Nanobody designs against a Curtobacterium DUF222 protein

Target, a DUF222 domain-containing protein from an unclassified Curtobacterium (possibly one domain of it): MTDANDTRRPEQDAAKLGLVVVGEAAALQSGDEAAMDASEANIRETVDELVDVPLTDRQEEVMERLAQAGGTLTAGLSGALAARTGTSVDDVLEGAARSIVWQERLTEEREDAGPSDIGRQDDQDGQQPA

Starting nanobody (VHH): QVQLQESGGGLVQAGGSLRLSCAASGSIERIKFAGWYRQAPGKLRELVAAIASDGSTYYADSVKGRFTISRDNAKNTVYLQMNSLKAEDTAVYYCNALIKSSGRLGFYWGQGTQVTVSS

Folding the sequences together gives this model.
């Protein structure tokens, strides 16, 4: 019987890949060469970590191009959303990173209208202890 | 150029505590979103904790109640306080962050710091 920590967890892999895409989108929105170079390195390192076997040069390039395509789409959509909602691209991209990391699960537990209608308790009221 | 550097790792006995720091260098305006990850030998890097610019936090179930992520915007540093350490916490710990620097947003990883918990 294997330990749960030994088992590949697809949601963790998806989160790492999603954050790489957000980072590429951030670099594209900035237009800064150093940020884009850092994002390319980040993509490469993440692919190498997640794929536990040697890849051919072509296979690596295809995976990097997919991450870059995702970044390009995310950058465009984030810009459009920021413009429509009157928020900053920075805040939109932070929201995307947050959703990738934890809000999908938390949102489902809080907002699931099906079998969990009876337990909805999360309300933001700004309570601050002194 | 923005760089992230982790520190504070080391050897500690089970039940002990460590505090990791992730310092951003460069012309840092704001850390927007940051996370701590760990990679144990022979395993994939896993998310341990994250903190957003509004202060909201996330913790993996395996560390909830024992680890606390925090940040100090004046020092451009993110912390991971690790209490009640177990052998299973042995790993290289990495930070990443979405950082605004000189009007530009970027996403960066640190180089990692080793945490070894002896029993």
């Amino acid at each position: 019987m294997t330990d749960a920590n030994d088992t590949r967890r697809p949601e963790q892999d998806a989160a790492k890949l999603g954050l790489v895409v957000v980072g590429e989108a951030a670099a594209l929105q900035s237009g800064d060469e150093a940020a884009m170079d850092a994002s390319e390195a980040n993509i490469r390192e993440t692919v190498d970590e997640l794929v536990d076997v040697p890849l051919t040069d072509r296979q690596e390039e295809v995976m990097e191009r997919l991450a870059q395509a995702g970044g390009t789409l995310t950058a465009g959509l984030s810009g459009a959303l920021a413009a429509r909602t009157g928020t900053s691209v920075d805040d939109v991209l932070e929201g995307a990173a947050r959703s990738i990391v934890w809000q999908e699960r938390l949102t489902e537990e809080r907002e699931d209208a099906g079998p969990s209608d009876i337990g909805r308790q999360d309300d933001q009221d700004g309570q601050q202890p002194a | 150029q923005v760089q992230l550097q982790e520190s504070g790792g080391g050897l500690v006995q089970a039940g002990g505590s460590l505090r990791l720091s992730c310092a951003a260098s460069g012309s840092i305006e704001r850390i927007k979103f940051a996370g701590w990850y760990r990679q144990a030998p022979g395993k994939l890097r896993e998310l341990v904790a994250a903190i957003a610019s509004d202060g909201s936090t996330y913790y993996a179930d395996s560390v909830k109640g024992r680890f606390t992520i925090s940040r100090d915007n004046a020092k451009n540093t993110v912390y991971l306080q690790m209490n009640s350490l177990k052998a299973e916490d042995t790993a290289v710990y990495y930070c990443n962050a979405l950082i605004k620097s000189s009007g530009r947003l970027g996403f960066y990883w640190g180089q990692g710091t080793q945490v070894t918990v002896s029993s």

The site was mostly helical. In the starting model, the binder's CDR1 and CDR2 lay along the target helix running from Asp90 to Arg105, where acidic residues give way to Ala97, Arg98, Val101 and Trp102. CDR3 reached the target's Leu19, Gly23 and Ala26, and the framework met its Arg8, Lys16 and Glu49. Numbering is sequential along each chain, with no antibody scheme, and swaps always refer to the binder.

Every structure here, and every gain, loss or lack of change, was estimated by computation rather than measured. The starting nanobody served as the first running best.

Design 1. Y58V+L98I was expected to be a much weaker binder than the start. The binder's Tyr58 in CDR2 had rested against the target's Val101 and Trp102, and its Leu98 in CDR3 against Glu94. Both swaps brought in side chains that branch close to the backbone, which may have disturbed that fit. The variant could not be placed reliably, so its new contacts were unknown.

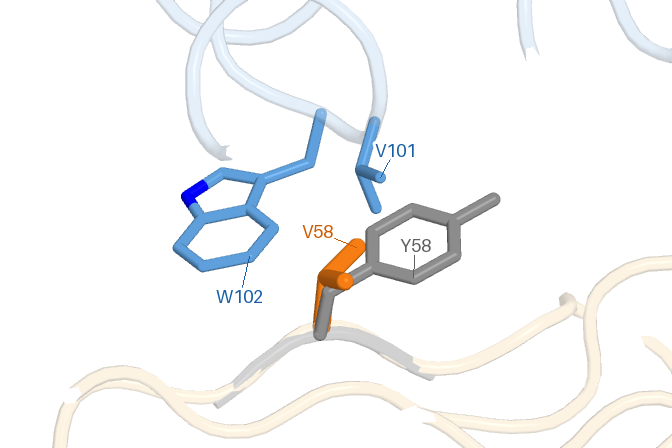
Y58V laid onto the earlier pose beside target Val101 and Trp102, with the old side chain gray, the new one orange and target residues blue. Each close-up shows one of several predicted models, with close polar atoms joined by dashes; only those that persist from model to model count as bonds in the text.

Design 2. With K32N+S53D, a far weaker binder was expected. The binder's Lys32 in CDR1 had formed salt bridges with the target's Asp91 and Glu94, while Ser53 in CDR2 had hydrogen-bonded to Glu94. No dependable pose emerged, but removing a positive charge and adding a negative one plausibly suited this acidic patch poorly.

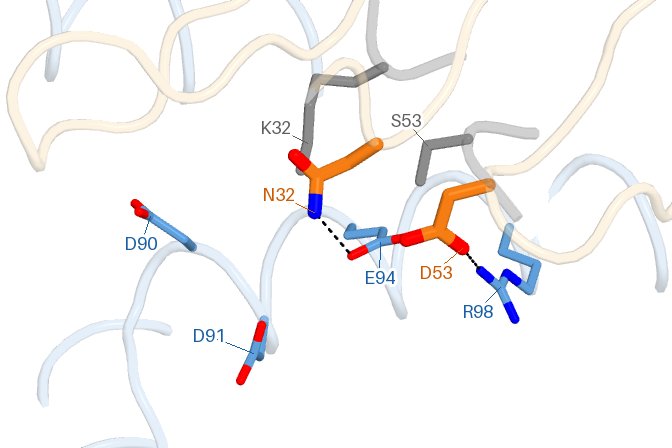
K32N+S53D near target Asp90, Asp91, Glu94 and Arg98.

Design 3. F33S+R104L+F107Y+Y108P was also expected to bind much more weakly. The binder's Phe33 had covered the target's Ala97, Arg98 and Val101. In CDR3, Arg104 had met the target's Ser30 and Asp32, Phe107 its Leu19 and Gly23, and Tyr108 its Ala38. Serine and proline removed substantial aromatic surface, a possible cause, but the pose was uncertain and no single swap could be blamed.

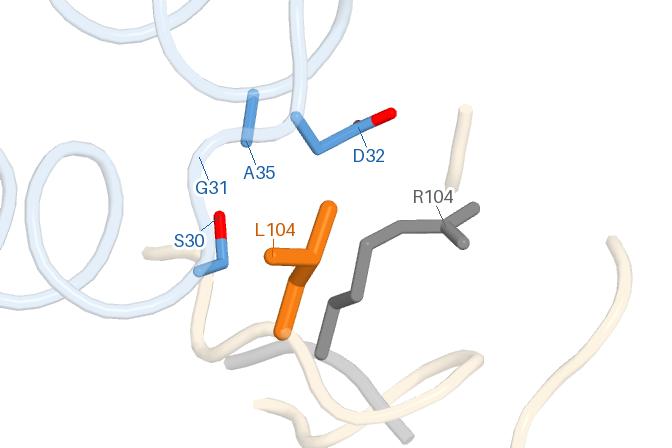
R104L laid onto the earlier pose, with target Ser30, Asp32 and Ala35.

Design 4. The expectation for D54T+Y58W was a much weaker binder. Threonine could not replace the salt bridge from the binder's Asp54 to the target's Arg98, and tryptophan put a larger ring where Tyr58 had met the target's Val101 and Trp102. Either might have mattered, and the modelled complex was too doubtful to say which.

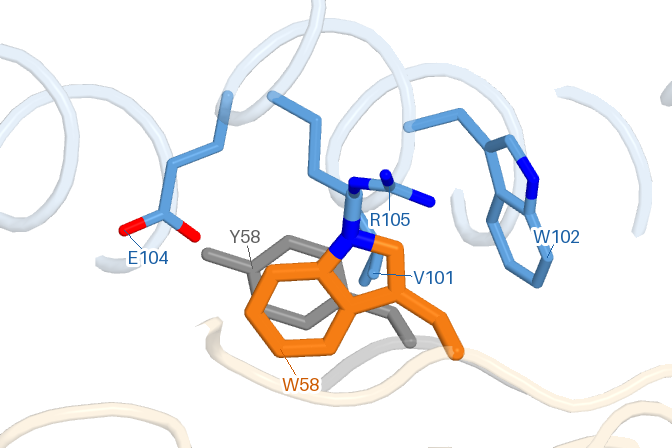
Y58W with target Val101, Trp102 and Arg105.

Design 5. L105V+F107Y+Y108R, all in CDR3, was expected to be a far weaker binder. The binder's Leu105 had reached the target's Ala26, Asp90 and Leu93, and valine has less reach. The other swaps added a hydroxyl and a charge to positions that had faced the target's nonpolar Leu19 and Ala38. A poorer hydrophobic fit seemed possible, though there was no trustworthy pose to show it.

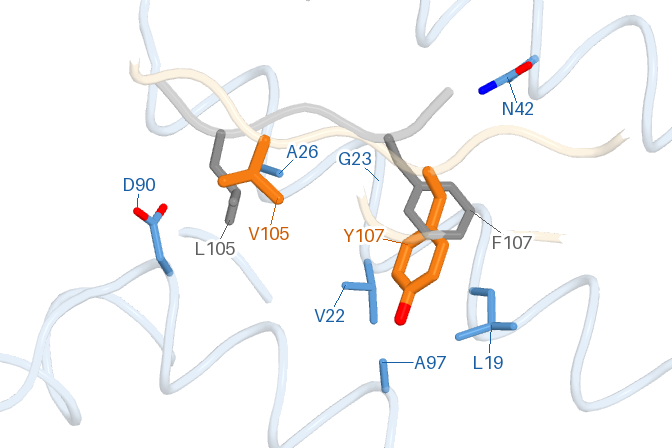
L105V+F107Y among target Leu19, Gly23, Ala26 and Asp90.

Design 6. D54S+S56N+F107L was expected to be a weaker binder. The binder's Ser54 lost the salt bridge to the target's Arg98 and only grazed Glu94, while Asn56 leaned on Arg98 without the hydrogen bond serine had made. Leu107 kept contact with the target's Gly23 but gave up Leu19. Both polar pairing and hydrophobic cover were reduced, and either could explain the decline.

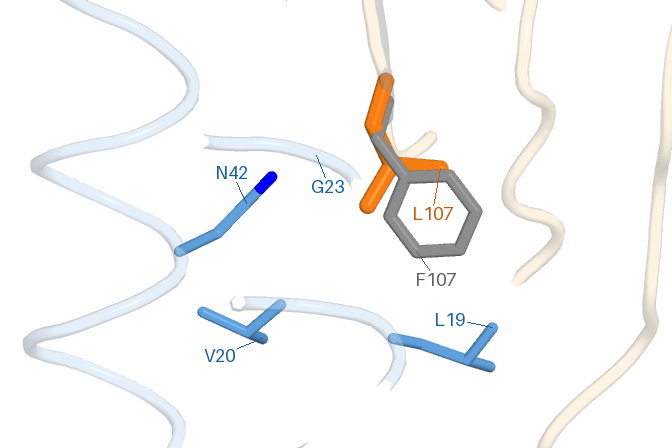
F107L with target Leu19, Gly23 and Asn42.

Design 7. K32L+N96M was expected to be a stronger binder than the start. The binder's Leu32 still lay against the target's Asp90 and Glu94, without lysine's salt bridges. Met96 in CDR3 brushed the target's Leu19, where asparagine had made no lasting contact. The pose shifted, bringing the binder's Arg30 into a salt bridge with Asp91 and its Tyr37 against Lys16 and Leu19. These indirect gains may have outweighed the lost charge. This became the running best, and both swaps were carried forward.

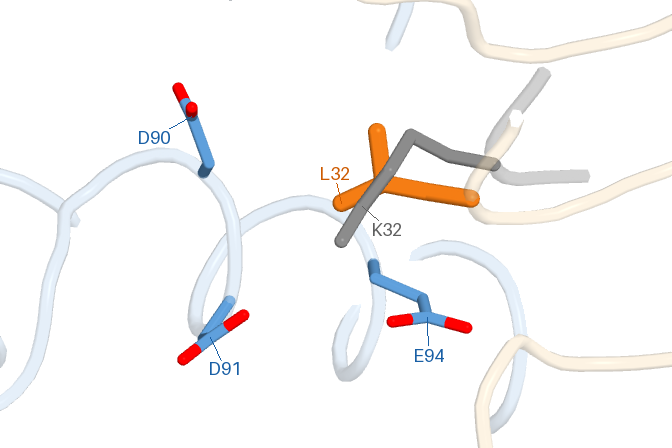
K32L beside target Asp90, Asp91 and Glu94.

Design 8. Against design 7, T57L+Y59W+F107Q was expected to be a much weaker binder. The binder's Thr57 and Tyr59 had only skimmed the target's Trp102 and Arg105, whereas Phe107 had covered Leu19, Val22 and Gly23. Polar glutamine seemed a poor match for that nonpolar surface, but the pose was unresolved and the bulkier CDR2 residues could also have contributed.

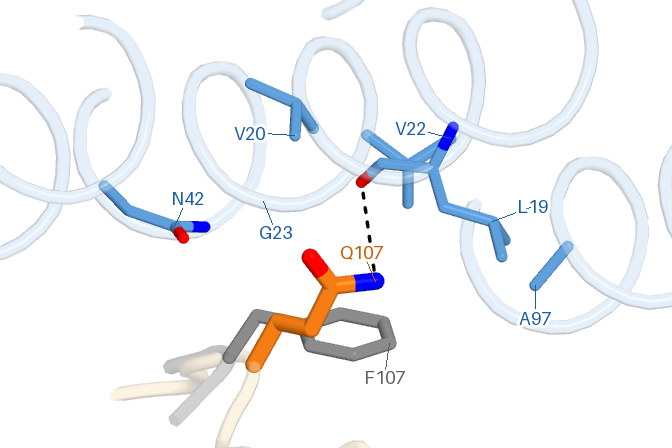
F107Q with target Leu19, Val22 and Gly23.

Design 9. S56E+Y58V was expected to bind about as strongly as the running best. The binder's Ser56 had made only glancing contacts, and Glu56 now formed a salt bridge with the target's Arg98. Val58 kept the target's Trp102 and Arg105 but lost Val101. Elsewhere, the binder's Phe33 gained contact with Glu94, its Tyr37 left Lys16, and its Asp61 approached the similarly charged Glu109. Gains and losses apparently cancelled, and design 7 stayed.

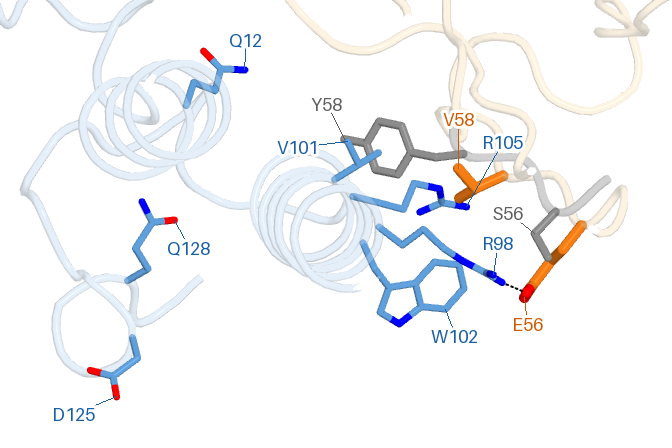
S56E+Y58V with target Arg98, Val101, Trp102 and Arg105.

Design 10. For S56D+F107W, a far weaker binder was expected. The binder's Asp56 formed a salt bridge with the target's Arg98, but Trp107 held only Leu19, losing Val22 and Gly23. The pose moved, separating the binder's Phe33 from Ala97 and its Tyr37 from Lys16 and Leu19. The larger ring may have fitted badly, and the new salt bridge evidently did not compensate.

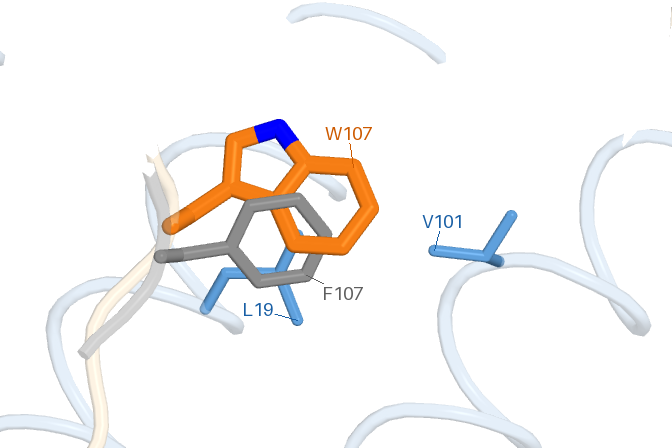
F107W with the old binder laid onto the new pose, beside target Leu19 and Val101.

Design 11. D54I+T57I+Y58L+R104E was expected to be much weaker as a binder. Ile54 removed the charge paired with the target's Arg98, and Glu104 reversed the one paired with its Asp32. The other swaps altered the binder's surface beside the target's Trp102. Lost charge complementarity was a reasonable explanation, although the variant had no credible placement.

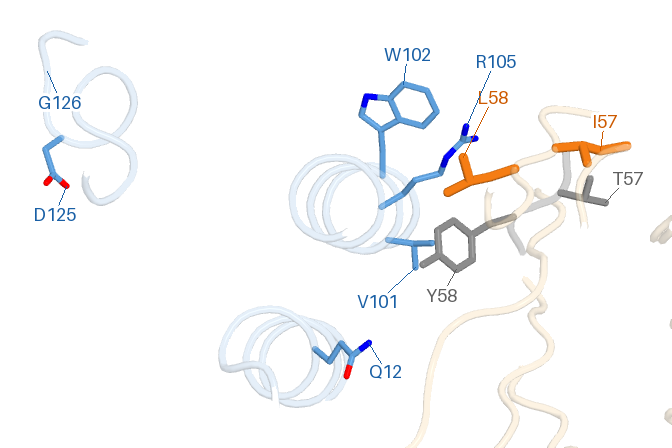
T57I+Y58L near target Val101, Trp102 and Arg105.

Design 12. L32D+S56Q+Y58H+F107P was likewise expected to be a far weaker binder. Aspartate put a negative charge where the binder's Leu32 had met the target's Asp90 and Glu94, and proline removed the ring covering Leu19, Val22 and Gly23. Both could have hurt, but without a settled pose their effects could not be separated from the CDR2 swaps near the target's Trp102.

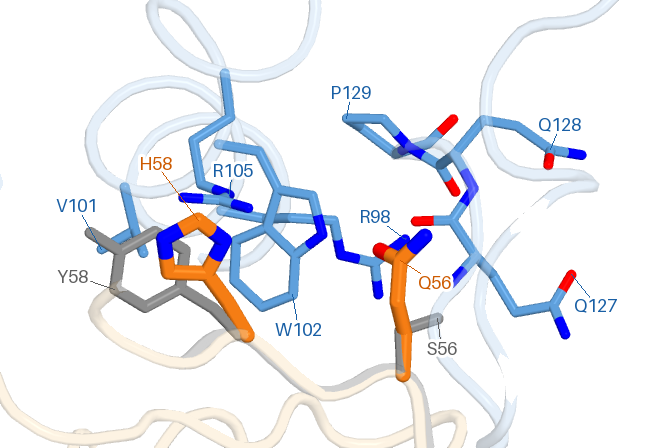
S56Q+Y58H laid onto the earlier pose, with target Arg98, Val101 and Trp102.

Design 13. S56E+Y58V+M96N+S102R was expected to be a stronger binder than design 7. In a shifted pose, the binder's Glu56 formed a salt bridge with the target's Arg98 and a hydrogen bond with Trp102, while Val58 lay against Trp102 and Arg105. The binder's Ala52 gained contact with Arg98, and its Tyr37 left Lys16 and Leu19. Only M96N and S102R, both in CDR3, distinguished this from design 9, yet Asn96 merely brushed the target's Leu19 and Arg102 made no persistent contact. Their own contacts therefore did not explain the gain. All four swaps passed into the new running best.

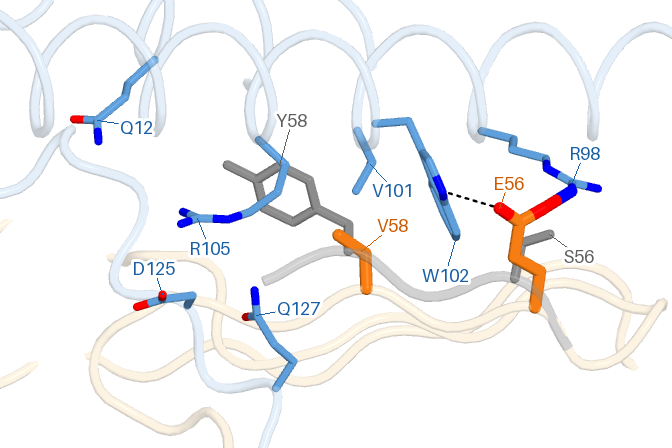
S56E+Y58V with target Arg98, Val101, Trp102 and Arg105.

Design 14. From L32R+E56S+L98F, a stronger binder than design 13 was expected. The binder's Arg32 restored salt bridges to the target's Asp91 and Glu94, while its Arg30 let go of Asp91. Ser56 gave up glutamate's contacts but hydrogen-bonded to the target's Arg98. The binder's Phe98 covered Val22, Gly23 and Ala97, where leucine had met Leu93 and Glu94, and the backbone of its Phe107 gained a hydrogen bond to Asn42. Charge matching and a ring against small nonpolar residues probably helped, though no swap was isolated. This became the running best.

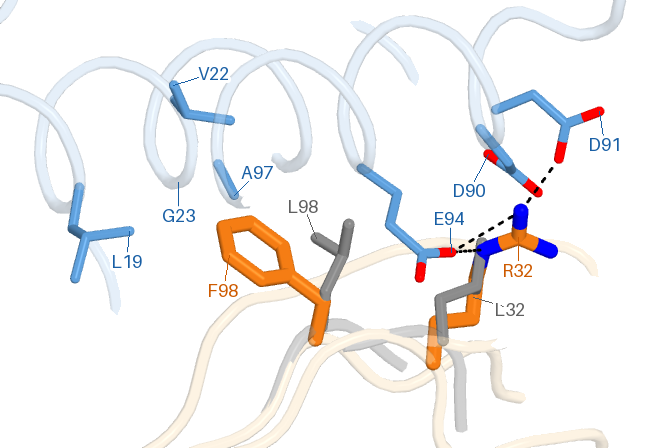
L32R+L98F with target Val22, Gly23, Asp91, Glu94 and Ala97.

Design 15. S53K+F98I was expected to be a much weaker binder than design 14. Lysine replaced the small binder residue hydrogen-bonded to the target's Glu94, and isoleucine removed the ring over Val22, Gly23 and Ala97. No reliable pose was found. Ile98 had also appeared in design 1, whose other swap was later tolerated, which cast some suspicion on isoleucine here.

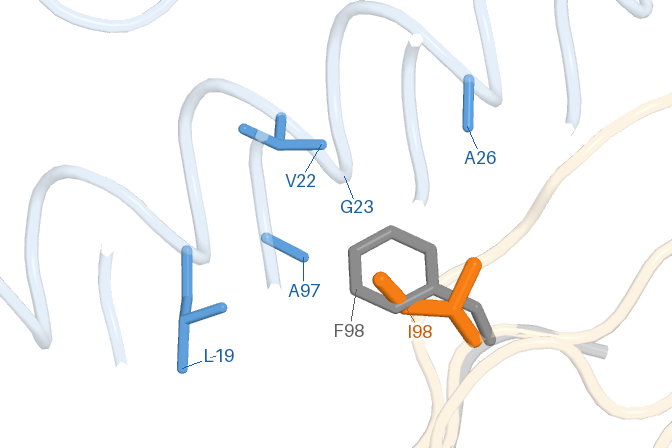
F98I laid onto the earlier pose, with target Val22, Gly23 and Ala97.

Design 14 was the best overall. It carried K32R+Y58V+L98F+S102R relative to the start, had a confidently modelled interface, and was expected to be a much stronger binder.

Final sequence: QVQLQESGGGLVQAGGSLRLSCAASGSIERIRFAGWYRQAPGKLRELVAAIASDGSTVYADSVKGRFTISRDNAKNTVYLQMNSLKAEDTAVYYCNAFIKSRGRLGFYWGQGTQVTVSS

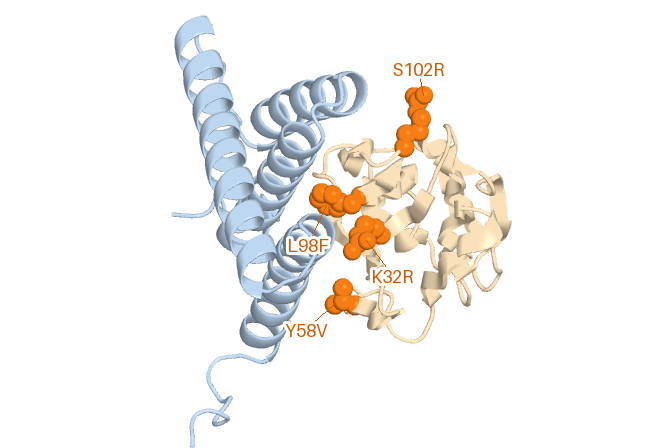
The whole final complex, with the target pale blue, the binder pale orange and side chains that differ from the start as orange spheres.

The predictions favored a binder that matched the charges along the target's Asp90 to Arg105 helix. Binder Arg32 and Lys100 faced its acidic end, though leucine was also workable at 32. Ser53 hydrogen-bonded to Glu94, Asp54 paired with Arg98, and serine or glutamate served at 56. On the neighboring loop, the target's Asp32 paired with binder Arg104.

They also favored hydrophobic cover: binder Phe33 over Ala97 and Val101, Phe98 and Phe107 over the Leu19 to Gly23 surface, and Leu105 against Ala26 and Leu93. Tyrosine or valine could serve at 58. The predictions argued against acidic residues at binder positions 32, 53 and 104, losing Asp54, isoleucine at 98, and replacing Phe107. Every design included several swaps, so these preferences remained inferences from combinations.